User: The target is a pyridoxamine 5'-phosphate oxidase family protein from Pseudomonadota.

Target sequence: MAKLTSQALEAWNNHDERMVLTTTSQDNAPNSIWVICAKLINDDQFVIANNAFSKTLQNINLGSRGSLLYIAPERESYQVKGTLEYHTDGPIYDDMKIWLDPKFPGKGALVLNIEEVYYGAEQVV

Starting minibinder: GFDFDFDDPIMAEVFRKVMEEAEKNGGKFDNIDYDAIYKELSKDKSPEDRADLKDYVNFAKAYFQ

Expert: Every structure and binding outcome here is a computed prediction, with no experiment behind it.

User: The first round is D5F+P9R+D52N+Y56W. On the target, D5 packs against I33 and W34 and hydrogen-bonds to W34's backbone, P9 grazes S54, D52 forms a salt bridge with K107, and Y56 touches A52 and hydrogen-bonds to K107. What's the outcome?

Expert: A predicted reduction in binding. The variant has no reliable pose, so its contacts are unknown. Disturbing both partners of the target's K107 may contribute, but the edits can't be separated. The starting design remains the parent, the best design so far.

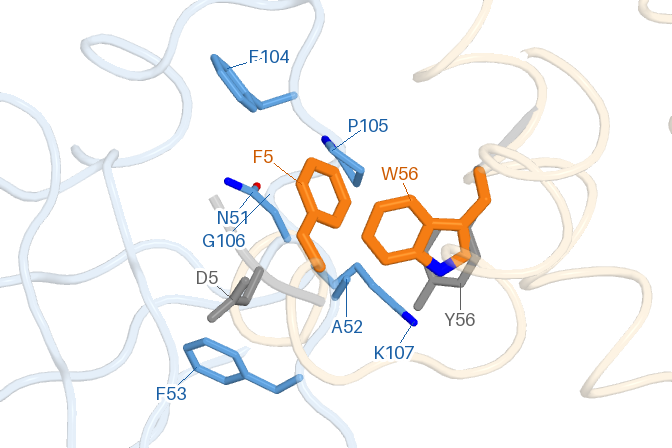
D5F and Y56W laid onto the parent's pose near target A52, F104 and K107, with old side chains gray, new ones orange and target residues blue. The close-ups each come from a single predicted structure, whose polar contacts are dashed; the text counts only contacts that most of the models share.

User: Y56A alone replaces the tyrosine that meets the target's A52 and K107. Does it improve binding, or is it a liability?

Expert: It's a predicted liability, and the pose becomes uncertain. Alanine has neither the ring's packing surface nor its hydroxyl, which likely explains the loss.

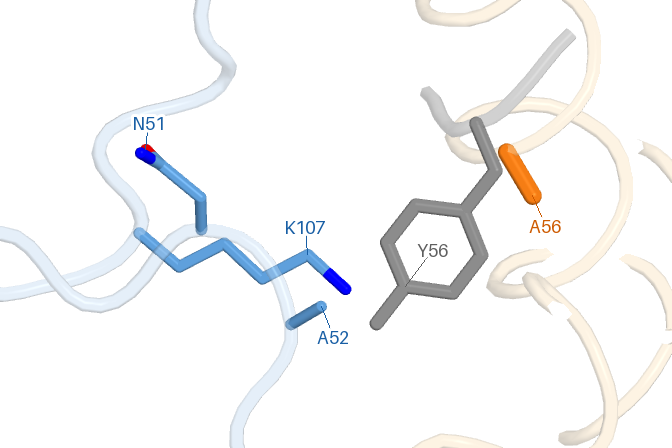
Y56A beside target N51, A52 and K107.

User: Next is D5N+D7S+D52I+F59I. D5 holds the target's W34 and D52 its K107, while F59 lies against K103, F104 and P105. D7 hydrogen-bonds to target N31, T56 and the backbone from S54 to T56, and packs against I33, F53 and S54. What's the verdict?

Expert: Unfavourable, with much weaker predicted binding and no dependable pose. Serine is short and uncharged, so it probably can't sustain D7's hydrogen bonds, though any of the other edits could share the blame.

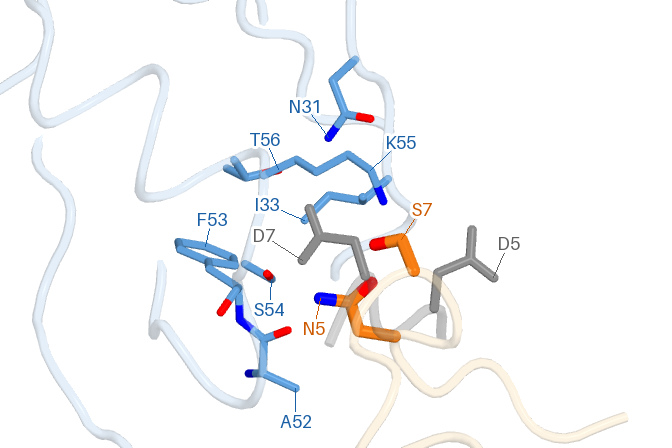
D7S and D5N laid onto the parent's pose near target N31, I33 and A52 to T56.

User: D52I by itself changes the aspartate paired with the target's K107. True or false: it would outperform the parent.

Expert: False, it's predicted to underperform, and it finds no settled pose. Isoleucine can't form a salt bridge, so the lysine's positive charge likely needs a polar, preferably acidic, partner here.

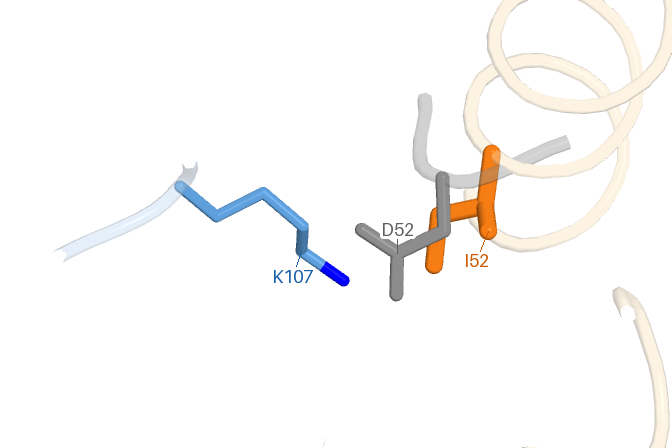
D52I next to target K107.

User: Take F4M+D7R+M11I+F59I. F4 rests on the target's I36, D7 bonds to its S54 to T56 stretch, M11 touches A52, and F59 covers K103 to P105. Any binding penalty?

Expert: Yes, a large predicted penalty, with no trustworthy pose. Arginine puts a long, positive side chain where a small acid accepts hydrogen bonds. That is a plausible cause, but it isn't isolated.

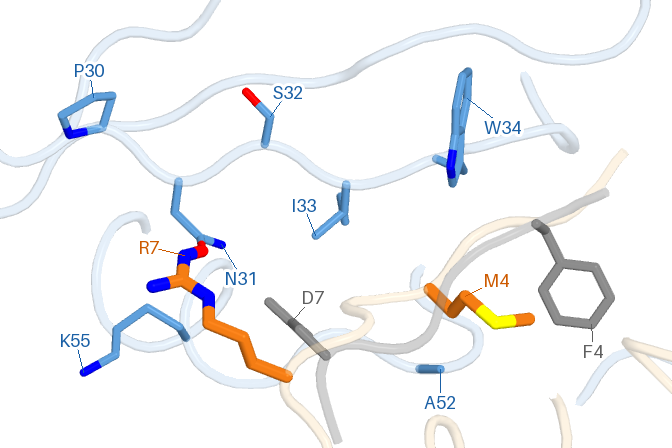
D7R and F4M near target N31, I33, W34, A52 and K55.

User: Now D5F on its own, replacing the aspartate that sits against the target's I33 and W34 and bonds to W34's backbone. In which direction does it push binding?

Expert: Nowhere; predicted binding stays about level, so the parent is kept. F5 only brushes W34. The binder's D3 also leaves target R18 and the like-charged E17, so relief from that repulsion may offset the lost contacts.

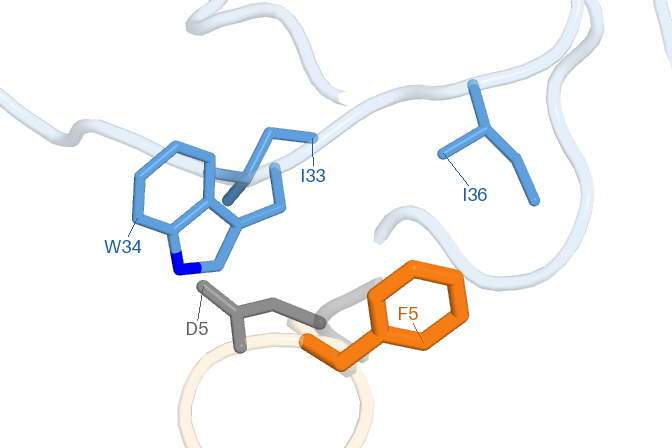
D5F near target I33, W34 and I36.

User: What's the outcome of F4Y+F6L+D52A+F59R? On the target, F4 touches I36, F6 touches A52, D52 pairs with K107, and F59 packs along K103 to P105.

Expert: A large predicted reduction, and the binder can't be placed reliably. D52A removes the acid, as D52I does, and F59R brings positive charge toward the target's K103. Both may hurt, though their shares are unknown.

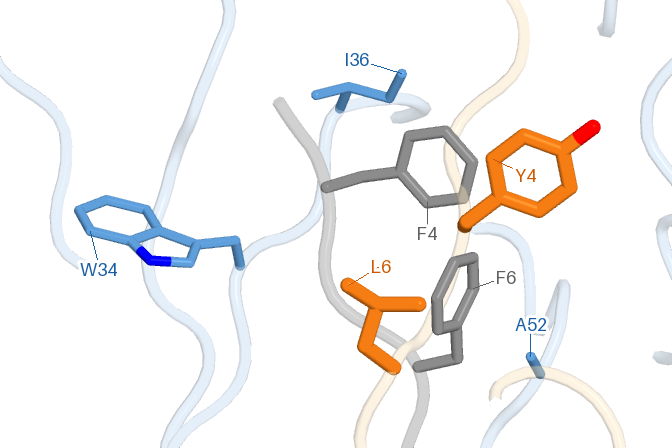
F4Y and F6L laid onto the parent's pose near target W34, I36 and A52.

User: In the parent, D3 lies by the target's E17 and R18, F6 on A52, D7 against S54 to T56, and Y56 on A52 and K107. Is D3Y+F6Y+D7T+Y56R an improvement or a liability?

Expert: A liability in the prediction, again without a convincing pose. Threonine lacks D7's carboxylate, and arginine at binder position 56 could repel the target's K107. Neither edit is tested separately.

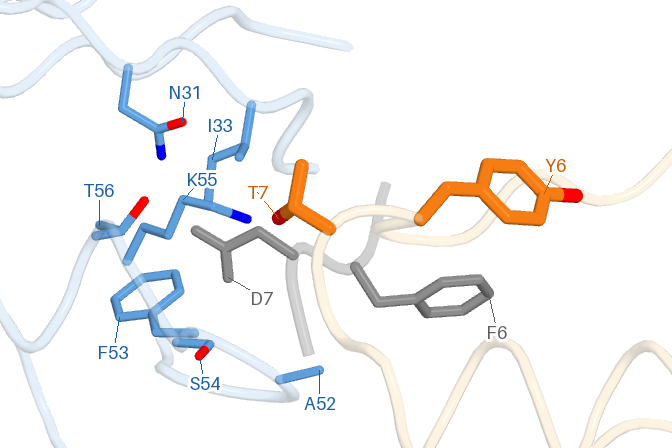
D7T and F6Y laid onto the parent's pose near target N31, I33 and A52 to T56.

User: D5E lengthens the acid that contacts the target's I33 and W34. What's the verdict?

Expert: Neutral, with predicted binding essentially unchanged. E5 packs against W34 without the old hydrogen bonds, and D7 gains a salt bridge with target K55. Meanwhile D3 leaves E17 and R18, and F6 leaves A52. As with D5F, the binder's loop seems to rearrange at little cost. The parent stays.

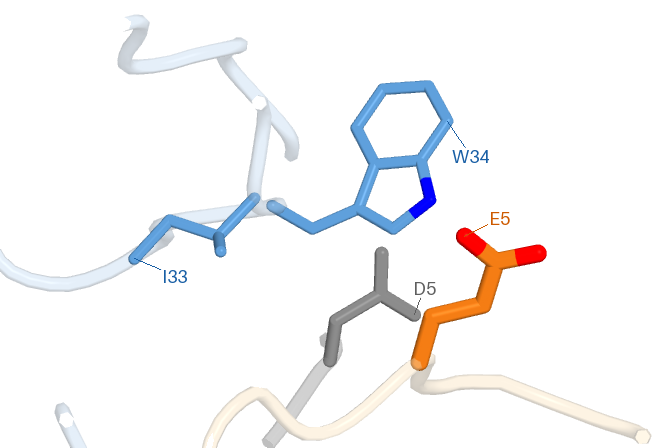
D5E beside target I33 and W34.

User: F6G removes the loop phenylalanine that packs against the target's A52. True or false: this variant would outperform the parent.

Expert: True, it's predicted to outperform it by a wide margin, and it becomes the new parent. G6 makes a backbone-to-backbone hydrogen bond with target W34. D5 gives up W34, packs against I36 and hydrogen-bonds to N51. D3 moves away from E17 and forms a salt bridge with R18.

Glycine has no side chain and allows backbone angles that other residues disfavour. It probably lets the loop settle against the target's strand in a better alignment, which outweighs the lost ring.

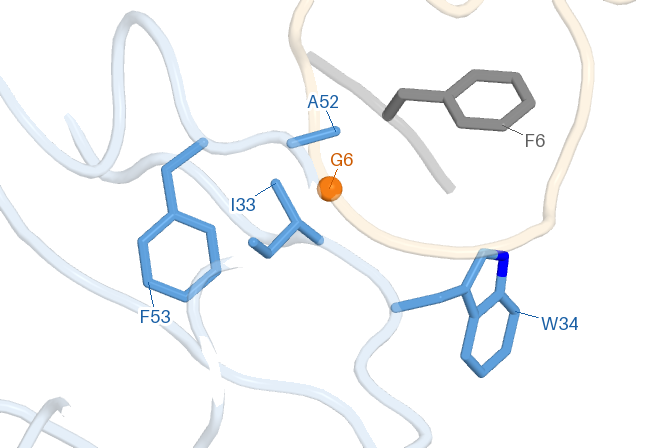
F6G among target I33, W34, A52 and F53.

User: D49E changes a residue in the binder's third helix that has no steady contact with the target. Any binding penalty?

Expert: None is predicted, and no bonus either. E49 also stays clear of the target and keeps the same charge, so the interface likely sees no difference. It isn't carried forward.

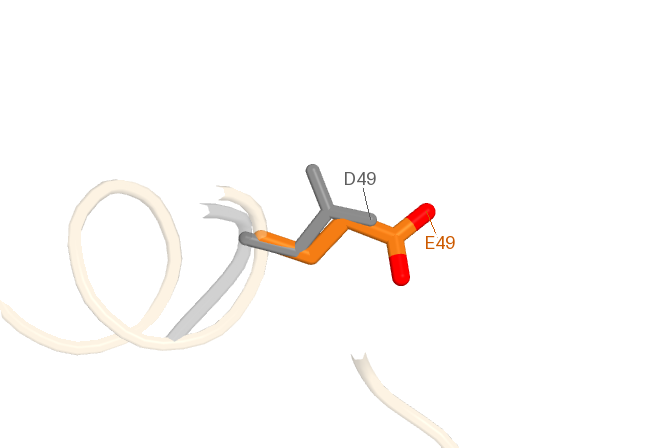
D49E, with no target residue close enough to draw.

User: D30 sits in a binder loop, also without lasting target contact. In which direction does D30E push binding?

Expert: Predicted binding stays put. The slightly longer acid finds no partner on the target, and the parent is unchanged.

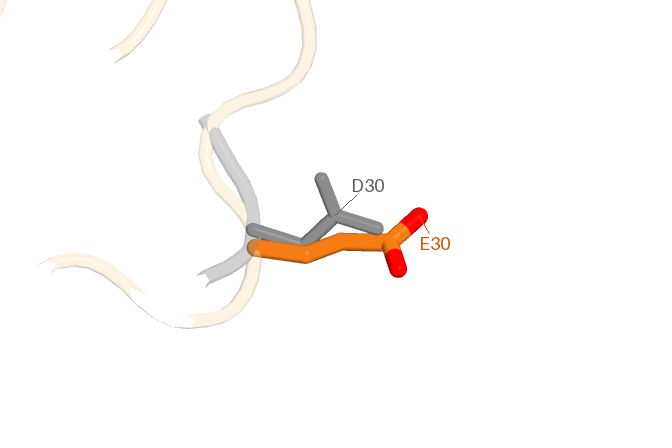
D30E, with no target residue within drawing range.

User: What's the outcome of D3Q+F4Y+Y56N+F59W? D3 now bonds to the target's R18 and touches W34, F4 touches I36, Y56 packs against A52 and P105, and F59 against K103 to P105.

Expert: A steep predicted reduction, with no reliable pose. Asparagine gives up the ring at binder position 56, echoing Y56A, and tryptophan may be too bulky at 59. The two loop edits could also contribute.

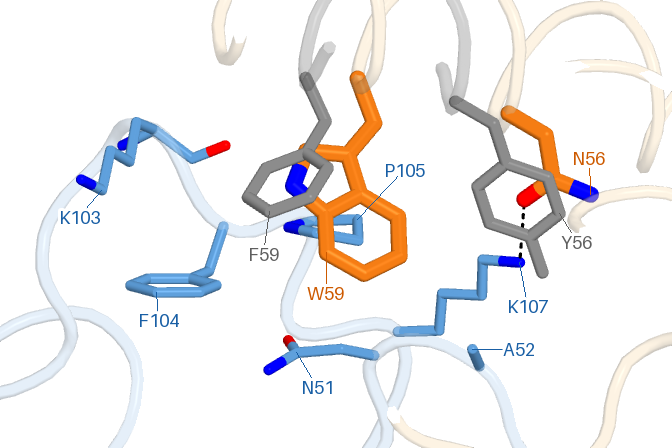
F59W and Y56N near target A52, K103, F104, P105 and K107.

User: Next is D3I+D5F+F15I+N31K. D3 has its salt bridge with target R18, and D5 touches I36 and hydrogen-bonds to N51. The binder's F15 and N31 make no steady target contact. Does this improve binding, or is it a liability?

Expert: It improves predicted binding, and all four edits pass into the new parent. F5 packs against target I36, N51, A52 and F104, while I3 lies against E17 and R18. I15 and K31 stay off the target, and F4 loses its contact with I36.

The ring at position 5 filling a largely nonpolar patch is a likely contributor. D5F is neutral in the starting design, so G6 may be what positions it, but no variant isolates its effect on this parent.

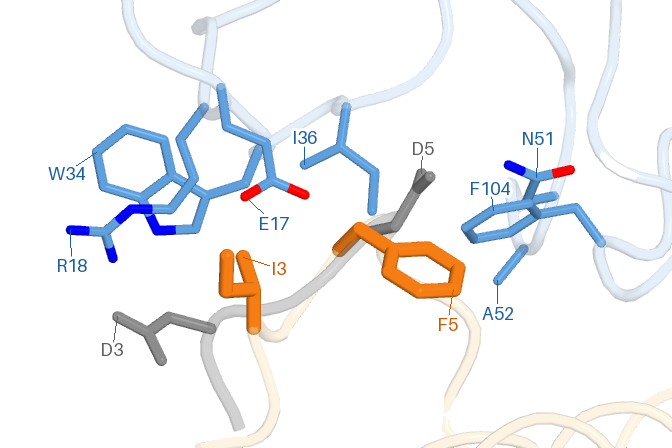
D5F and D3I among target E17, R18, I36, N51, A52 and F104.

User: D30E returns on this parent, where D30 still has no steady target contact. What's the verdict?

Expert: Neutral, with no meaningful shift in predicted binding, so it isn't kept. E30 remains away from the target. The binder's I3 loses touch with target E17, which suggests that contact matters little.

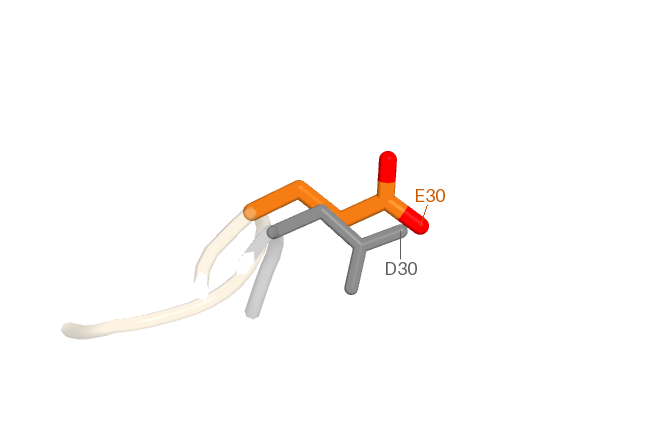
D30E, with no target residue near enough to show.

User: F4 now only skims the target's W34. True or false: F4Q would outperform the parent.

Expert: False, the two are predicted to roughly tie, and the parent stands. Q4 skims W34 too, and I3 again slips off E17. With F5 occupying the target's I36, position 4 appears to have little to do.

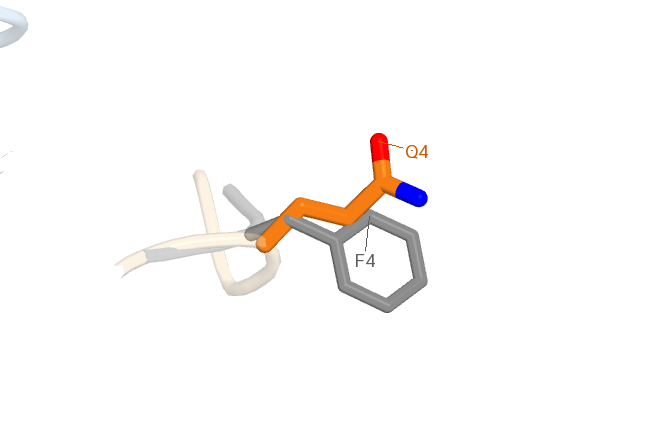
F4Q, with no target residue close enough to draw.

User: Consider D7T+D8V+M11I+Y56L. D7 bonds to the target's N31, A52 and S54 to T56. D8 makes a backbone hydrogen bond with A52 and touches S54. M11 packs against A52, and Y56 against A52, P105 and K107. Any binding penalty?

Expert: Yes, a large one is predicted, and no firm pose emerges. The edits remove both D7's carboxylate and Y56's ring, and the new branched side chains may distort the binder's backbone. No single cause can be picked out.

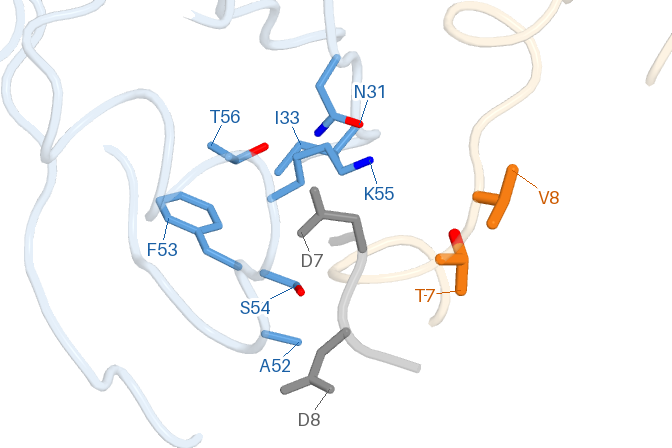
D7T and D8V near target N31, I33 and A52 to T56.

User: Which design is best overall, and what does this target want from a binder?

Expert: The best carries D3I+D5F+F6G+F15I+N31K. Its interface is confidently modelled, and it is predicted to bind far better than the starting design.

Final sequence: GFIFFGDDPIMAEVIRKVMEEAEKNGGKFDKIDYDAIYKELSKDKSPEDRADLKDYVNFAKAYFQ

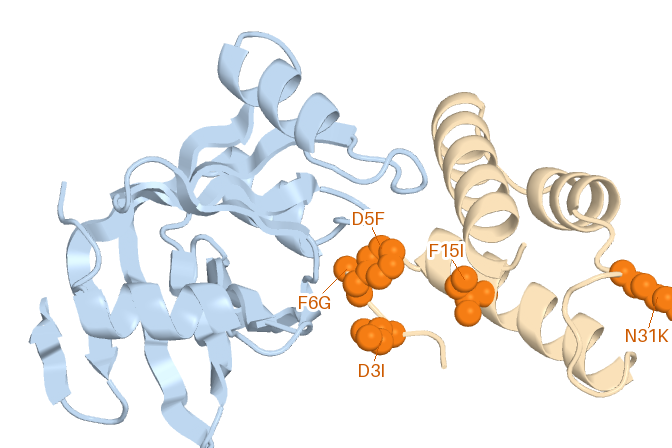
The final complex, with the target pale blue, the binder pale orange and the side chains that differ from the start as orange spheres.

The predictions favour a binder loop that lies close along the target's backbone. Glycine at position 6, bonded to target W34, is the clearest gain. Beside it, phenylalanine at 5 suits the patch formed by target I36, N51, A52 and F104, although its benefit appears only alongside other edits. D7 supplies a small acid for target N31 and S54 to T56, while D8 and M11 sit against A52. Every variant that replaces D7 fares worse, always with other edits present.

On the binder's third helix, the predictions favour an acid at 52 and a tyrosine at 56, each supported by a single edit. D52 and D55 pair with the target's K107, and Y56 packs against A52, P105 and K107. F59 covers target K103 to P105, with A62 and Y63 also touching K103, though F59 is never tested alone.

Binder positions 30 and 49 tolerate a longer acid, and 4 accepts glutamine in the final design. The predictions argue against restoring phenylalanine at 6, removing the acid at 52 or trimming the ring at 56, and more tentatively against replacing D7 or F59.